Engineer: The target is a putative toxin-antitoxin system toxin component of the PIN family, from Pseudomonadota: MRVFVDTNVWVSAIASPGLCDGLLKRLFAGHEVLGSELVWRELASVFARKLRFSLQEIALAREMFSEAIQLADVAEPRKDSDARLVAAAVAGGADLFATGDKRLLEWSKSGSMRIVSPRDAWIILFEPQLNR

The starting minibinder is: MKIVEFAKKMLRFFSDEARGDPPAAKKFKEVLEKLDDDPDDEEFKKILKLFRDFLRSIRRARR

Computed backbone of the complex, before any changes:
């Protein structure tokens, strides 16, 4: 599956062990991880300002992030960065948009792309094998 | 956090416990174990190159 990973999921995965880091690891192993430069710019800001990462730590994280398939940005007239990320993911052919943002989760989908929590993304990717 | 521990954390995203580490991962980990603290710019460039080489080796193995 092609899964666009929202900024907050990347932050959770890198900040601590848990569901998000396990989800991201499995996505890199068996699926297509999608991202964009807008996601990276948001990540780098969080890393520097909130997590206080050094420039060397940010450079390593950039190398990891470059393993994601880099989608082109899209115009978003409303200047809503969440709407820009969702639009870019749809245009890039994402099957899932994984996010912890409750507002985006209320949309439930955009076109054929589902907007899901990290837990639901895990269940979707894992459930066909686990149902047995 | 020390840069060495951060690099190990980034490596975790691509580790496969069931298959073990590829040779590039073992080499990267060996270099990381020799580093104590803040690497200078030249040492860090080597770390970054090794991490990039590891990531490329994982991509090839997944084909």
């Amino acid at each position: 599956m092609r899964v666009f990973v929202d900024t907050n999921v990347w932050v959770s995965a890198i900040a601590s062990p848990g569901l998000c880091d396990g989800l991201l690891k499995r996505l890199f192993a068996g699926h297509e991880v999608l991202g964009s430069e807008l996601v990276w710019r948001e990540l780098a800001s969080v890393f520097a300002r909130k997590l206080r990462f050094s420039l060397q730590e940010i450079a390593l994280a950039r190398e990891m992030f470059s393993e994601a398939i880099q989608l082109a940005d899209v115009a978003e007239p409303r200047k809503d960065s969440d709407a820009r990320l969702v639009a870019a993911a749809v245009a890039g052919g994402a099957d899932l948009f994984a996010t912890g943002d409750k507002r985006l989760l209320e949309w439930s989908k955009s076109g054929s792309m589902r907007i899901v929590s990290p837990r639901d993304a895990w269940i979707i990717l894992f459930e066909p094998q686990l149902n047995r | 956090m020390k840069i060495v521990e951060f690099a190990k954390k980034m490596l975790r995203f691509f580790s496969d416990e069931a298959r073990g580490d590829p040779p590039a991962a073992k080499k990267f980990k060996e270099v990381l174990e020799k580093l104590d603290d803040d690497p200078d710019d030249e040492e860090f460039k080597k770390i970054l190159k090794l991490f990039r080489d590891f990531l490329r080796s994982i991509r090839r193995a997944r084909r």

Analyst: Every structure and every effect on binding here is a computational prediction, not a measurement.

Engineer: What is the expected affinity change for the K9R, R12T mutant?

Analyst: An increase, so it becomes the template. Binder Lys9 hydrogen-bonds to the backbone of target Ile14, while arginine also reaches the backbones of target Ala13 and Ser16. It takes over the salt bridge to target Asp21 from binder position 12, where threonine only grazes target Lys25. Arginine's broad hydrogen-bonding head probably outweighs the nearby positive charge of Lys25, though neither mutation is isolated.

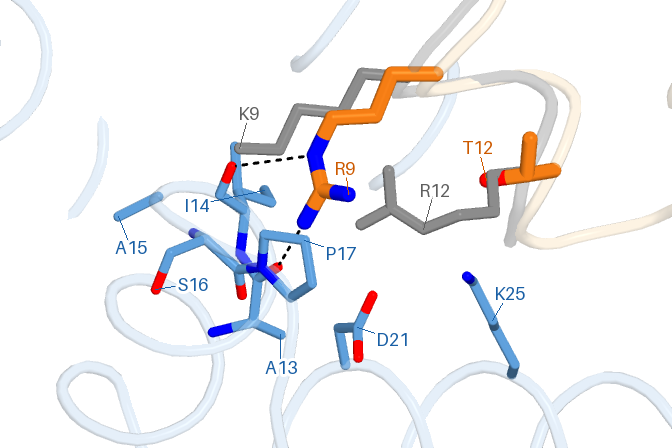
K9R and R12T, with old side chains gray, new ones orange, and target residues including Ile14, Ser16 and Asp21 blue. Only one of the repeated predictions is pictured each time, with dashes for its possible hydrogen bonds; the text goes by what most predictions agree on, which may be fewer bonds.

Engineer: What's the verdict on F13W, R52K and R59Y?

Analyst: Unfavourable, with far weaker predicted binding and no reliable pose. In the template, Phe13 nestles among target Ala13, Asp21, Leu24, Lys25 and Met64, and the arginines pair with target Glu63 and Glu67. Tryptophan may be too bulky, and tyrosine cannot form a salt bridge.

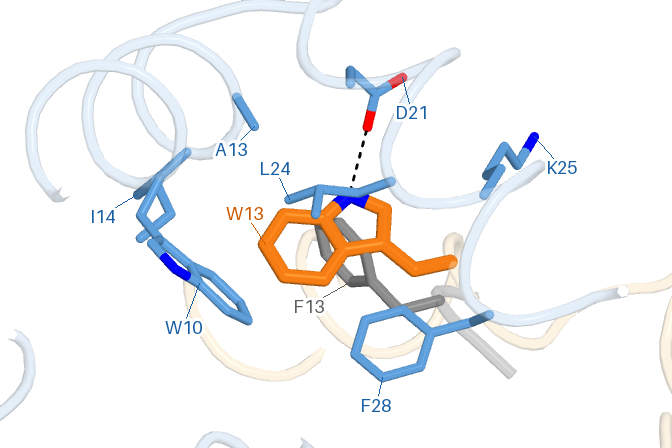
F13W beside target Ala13, Asp21 and Leu24.

Engineer: With I3L and M10L, would you call it a stronger or weaker binder?

Analyst: Stronger, by prediction, and both carry forward. Binder Leu3 keeps isoleucine's contacts with target Gln56, Glu57 and Leu60. Binder position 10 stays against target Met64 but trades Ile14 for Leu60. Leucine, less flexible than methionine, may suit this hydrophobic patch, though either mutation could be responsible.

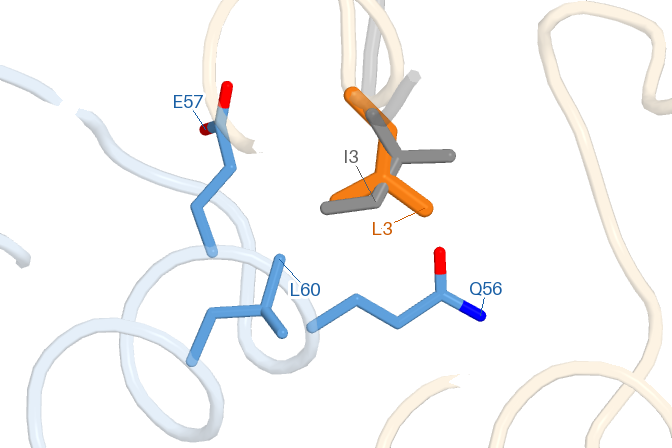
I3L beside target Gln56, Glu57 and Leu60.

Engineer: After E17L and L48A, does the binder attach better?

Analyst: No, it is predicted to attach far less well, with no dependable placement. Binder Glu17 has no lasting target contact, but Leu48 rests on target Ala59, Leu60 and Glu63. Shrinking it to alanine plausibly removes support for the binder's third helix.

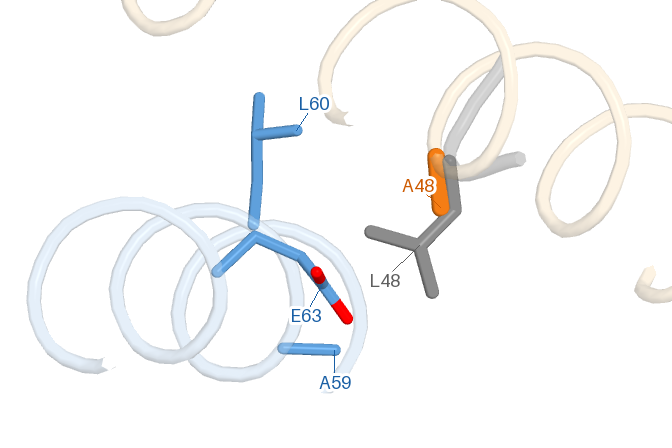
L48A beside target Ala59, Leu60 and Glu63.

Engineer: How's binding affected by P39F and L55F?

Analyst: Very negatively in the prediction, which leaves the pose uncertain. The backbone of binder Pro39 hydrogen-bonds to target Gln56, and binder Leu55 lies against target Glu63 and Glu67. Losing proline could reshape the loop, or a ring at 55 could crowd those glutamates.

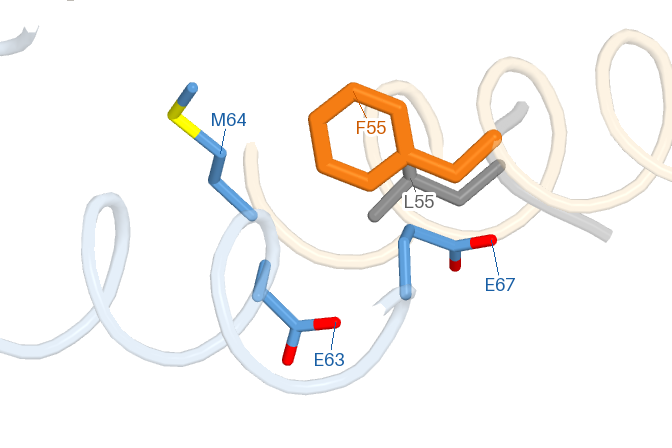
L55F beside target Glu63, Met64 and Glu67.

Engineer: Is the F13V, F44K, R59P mutant a worse binder than the template?

Analyst: Yes, it is expected to bind far worse. Binder Val13 only skims the site that phenylalanine fills. Binder Lys44 keeps target Gln56 but loses the hydrophobic Ala59 and Leu60. Proline removes the salt bridge to target Glu67 and may distort the binder's helix.

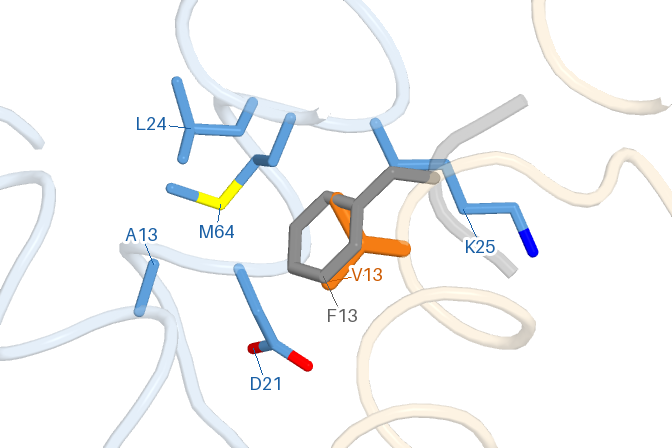
F13V beside target Asp21, Leu24 and Lys25.

Engineer: What affinity change is expected for F14L with R59T?

Analyst: A large decrease, without a trustworthy pose. Binder Phe14 sits against target Phe28, Met64 and Glu67, a surface leucine may cover poorly. Threonine also lacks the charge that pairs binder Arg59 with that glutamate.

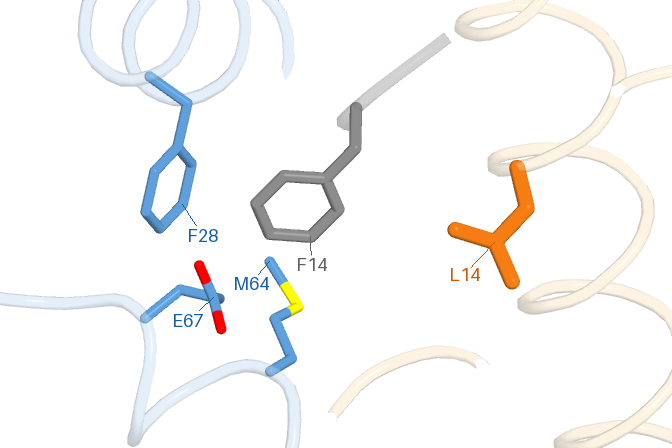
F14L, laid onto the template's pose, beside target Phe28, Met64 and Glu67.

Engineer: What's the verdict on A7G, D41Q and R62K?

Analyst: Unfavourable, with weaker computed binding. Binder position 7 still grazes target Leu60, and binder position 41 has no stable contact either way. Lysine at 62 only brushes target Ala29, where arginine rests against it. These small changes explain little, though glycine may destabilise the first helix.

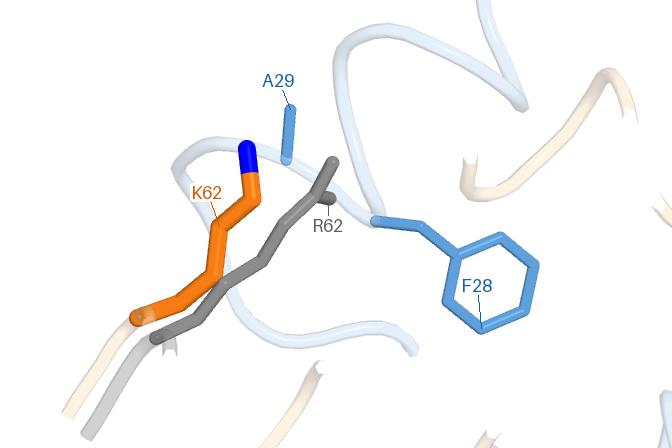
R62K beside target Phe28 and Ala29.

Engineer: Would M1L, L10F and T12K make a stronger or weaker binder?

Analyst: Much weaker, as modelled, with no convincing placement. Binder Met1 and Thr12 hardly engage the target, whereas Leu10 presses on target Leu60 and Met64. Phenylalanine may overfill that space, and the new lysine could repel target Lys25.

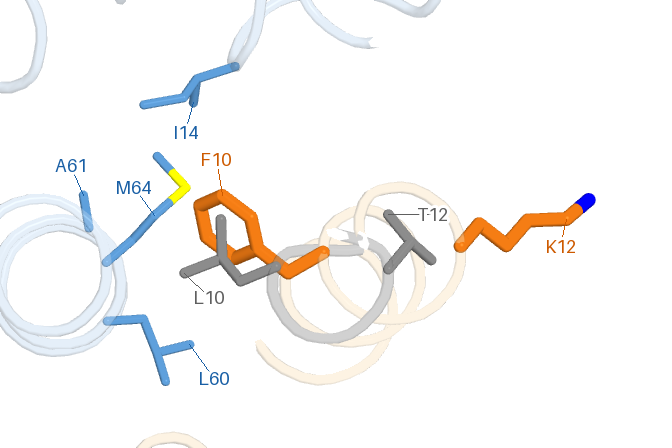
L10F and T12K with target Ile14, Leu60 and Met64.

Engineer: Does it attach better after F6M and L10I?

Analyst: No, predicted attachment is far poorer. Binder Met6 keeps target Phe53 and Glu57 and adds Ala61, but loses the ring's contacts with Ile14 and Leu60. Binder Ile10 retains leucine's partners. The cost could lie in the missing ring or in isoleucine's branching close to the helix backbone.

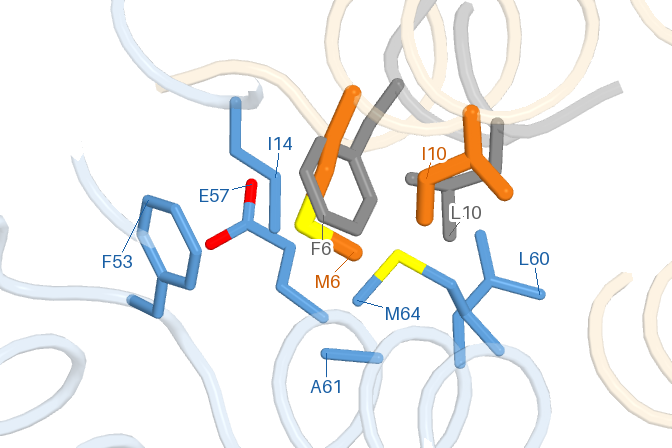
F6M and L10I beside target Ile14, Phe53, Leu60 and Met64.

Engineer: How's binding affected by F6L and R62K?

Analyst: Negatively, by prediction. Binder Leu6 keeps target Phe53, Glu57 and Leu60 but misses Ile14. Binder Lys62 gains a hydrogen bond to the backbone of target Phe28, yet binder Arg9 loses its bonds to target Ser16 and Asp21. The ring at 6 may help seat the first helix.

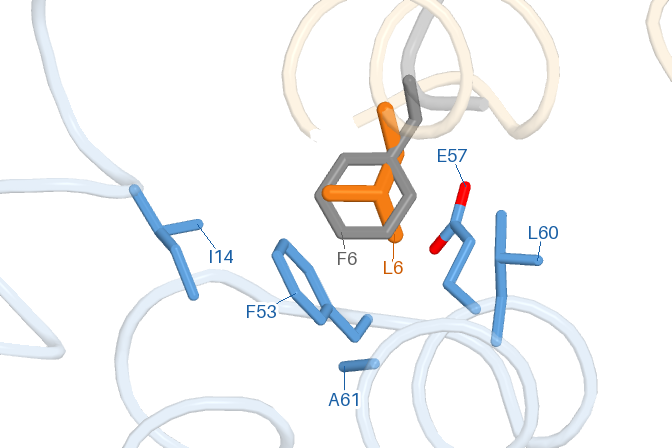
F6L beside target Ile14, Phe53 and Leu60.

Engineer: Is it a worse binder than the template after K2N and V31Y?

Analyst: No, it is predicted to bind better and becomes the template. Binder position 2 still only brushes target Glu57, and binder position 31 makes no steady contact. Elsewhere, binder Phe6 gains target Ala61 and binder Ile47 gains target Leu60, while binder Phe44 and Leu48 lose some packing. The contacts don't clearly explain the gain.

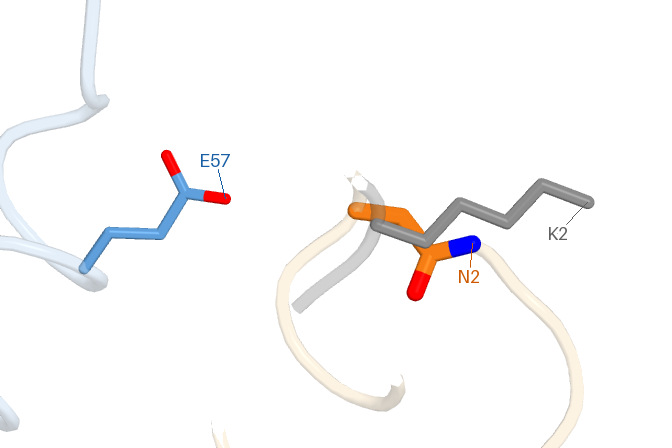
K2N beside target Glu57.

Engineer: What is the expected affinity change for F44I with F51E?

Analyst: A steep decrease, with the pose in doubt. Binder Phe44 now meets only target Gln56, but binder Phe51 covers target Leu60, Glu63 and Met64. Glutamate there would bring negative charge to a hydrophobic patch beside another acid, a likely penalty.

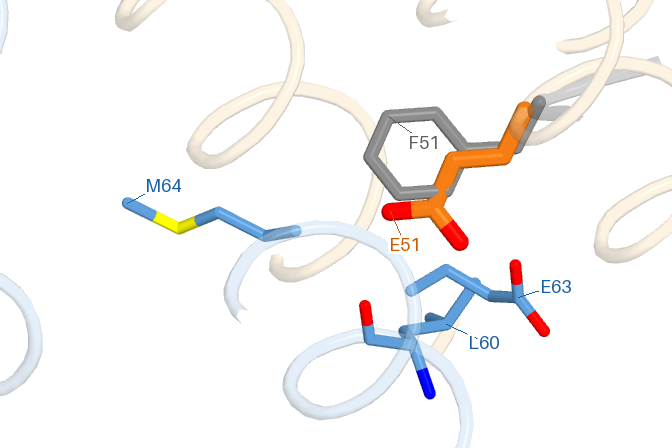
F51E beside target Leu60, Glu63 and Met64.

Engineer: What's the verdict on F6H, L10Y and F44S?

Analyst: Very unfavourable for modelled binding, and the binder shifts position. Its His6 and Ser44 make no lasting contacts, its Tyr10 merely grazes target Ala61, and its Phe13 loses target Ala13, Leu24 and Lys25. These more polar replacements probably match the hydrophobic surface poorly.

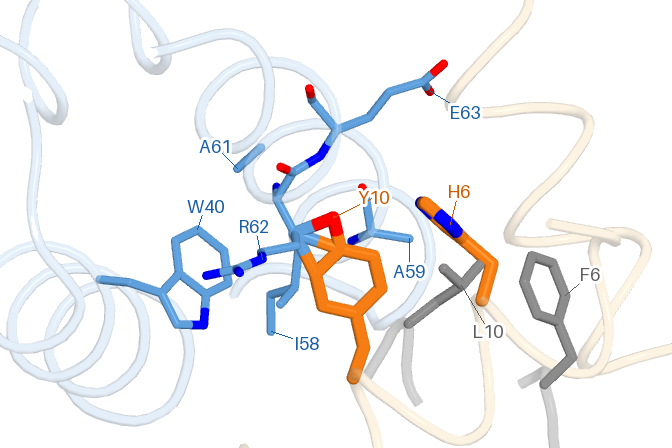
L10Y and F6H, with the old binder laid onto the new pose, near target Trp40, Ile58 and Ala61.

Engineer: With L11M, E17L and F28Y, is it a stronger or weaker binder?

Analyst: Stronger, as computed, and all carry forward. Binder Leu17 rests on target Ala29, a contact glutamate lacks. Binder Tyr28 now brushes target Leu60, while binder position 11 still has no steady partner. Binder Leu10 also gains target Ile14, and binder Ser15 hydrogen-bonds to target Lys25. No mutation is isolated, but tolerating E17L here points to L48A as the problem in their earlier pairing.

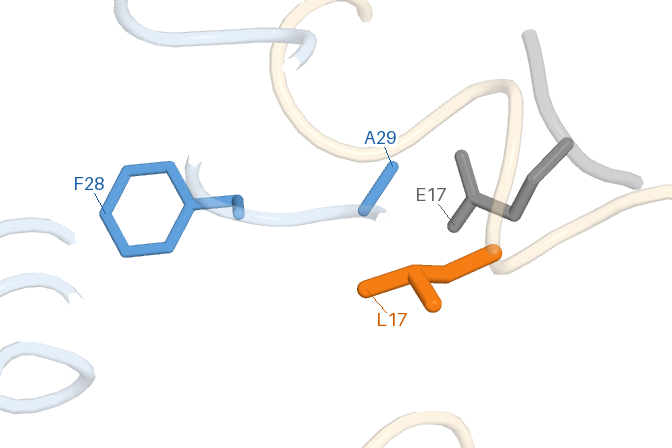
E17L beside target Phe28 and Ala29.

Engineer: After L10N and Y28D, does it attach better?

Analyst: No, far less well by prediction, and no clear pose emerges. Asparagine would put a polar amide where binder Leu10 meets target Ile14, Leu60 and Met64. Aspartate replaces a binder ring that only skims target Leu60 but may support the fold.

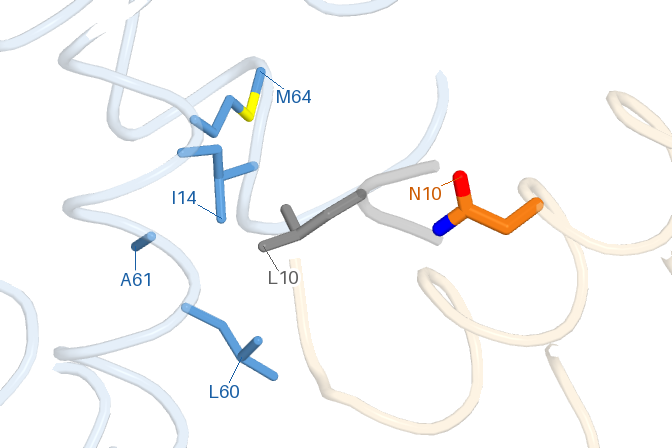
L10N, laid onto the template's pose, beside target Ile14, Leu60 and Met64.

Engineer: Which design comes out best?

Analyst: The one carrying K2N, I3L, K9R, M10L, L11M, R12T, E17L, F28Y and V31Y, predicted to bind far better than the start, with a confidently modelled interface: MNLVEFAKRLMTFFSDLARGDPPAAKKYKEYLEKLDDDPDDEEFKKILKLFRDFLRSIRRARR

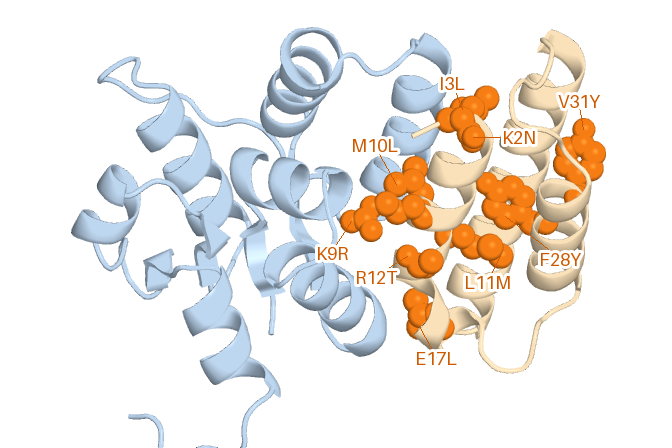
The final complex, with the target pale blue, the binder pale orange, and side chains that differ from the start as orange spheres.

Engineer: What does this target want from a binder?

Analyst: The predictions favour a hydrophobic face over target Ile14, Leu24, Phe28, Phe53, Leu60 and Met64. The binder supplies phenylalanines at 6, 13, 14 and 51 and leucines at 3 and 10, flanked by leucines at 17, 48 and 55. At the edges, binder Arg9 engages target Asp21 and the nearby backbone, while binder Arg52 and Arg59 pair with target Glu63 and Glu67.

The predictions disfavour replacing those phenylalanines, putting aromatic or polar residues at binder position 10, trimming Leu48, or losing Arg59. Because the mutations come in groups, each single-position preference remains an inference.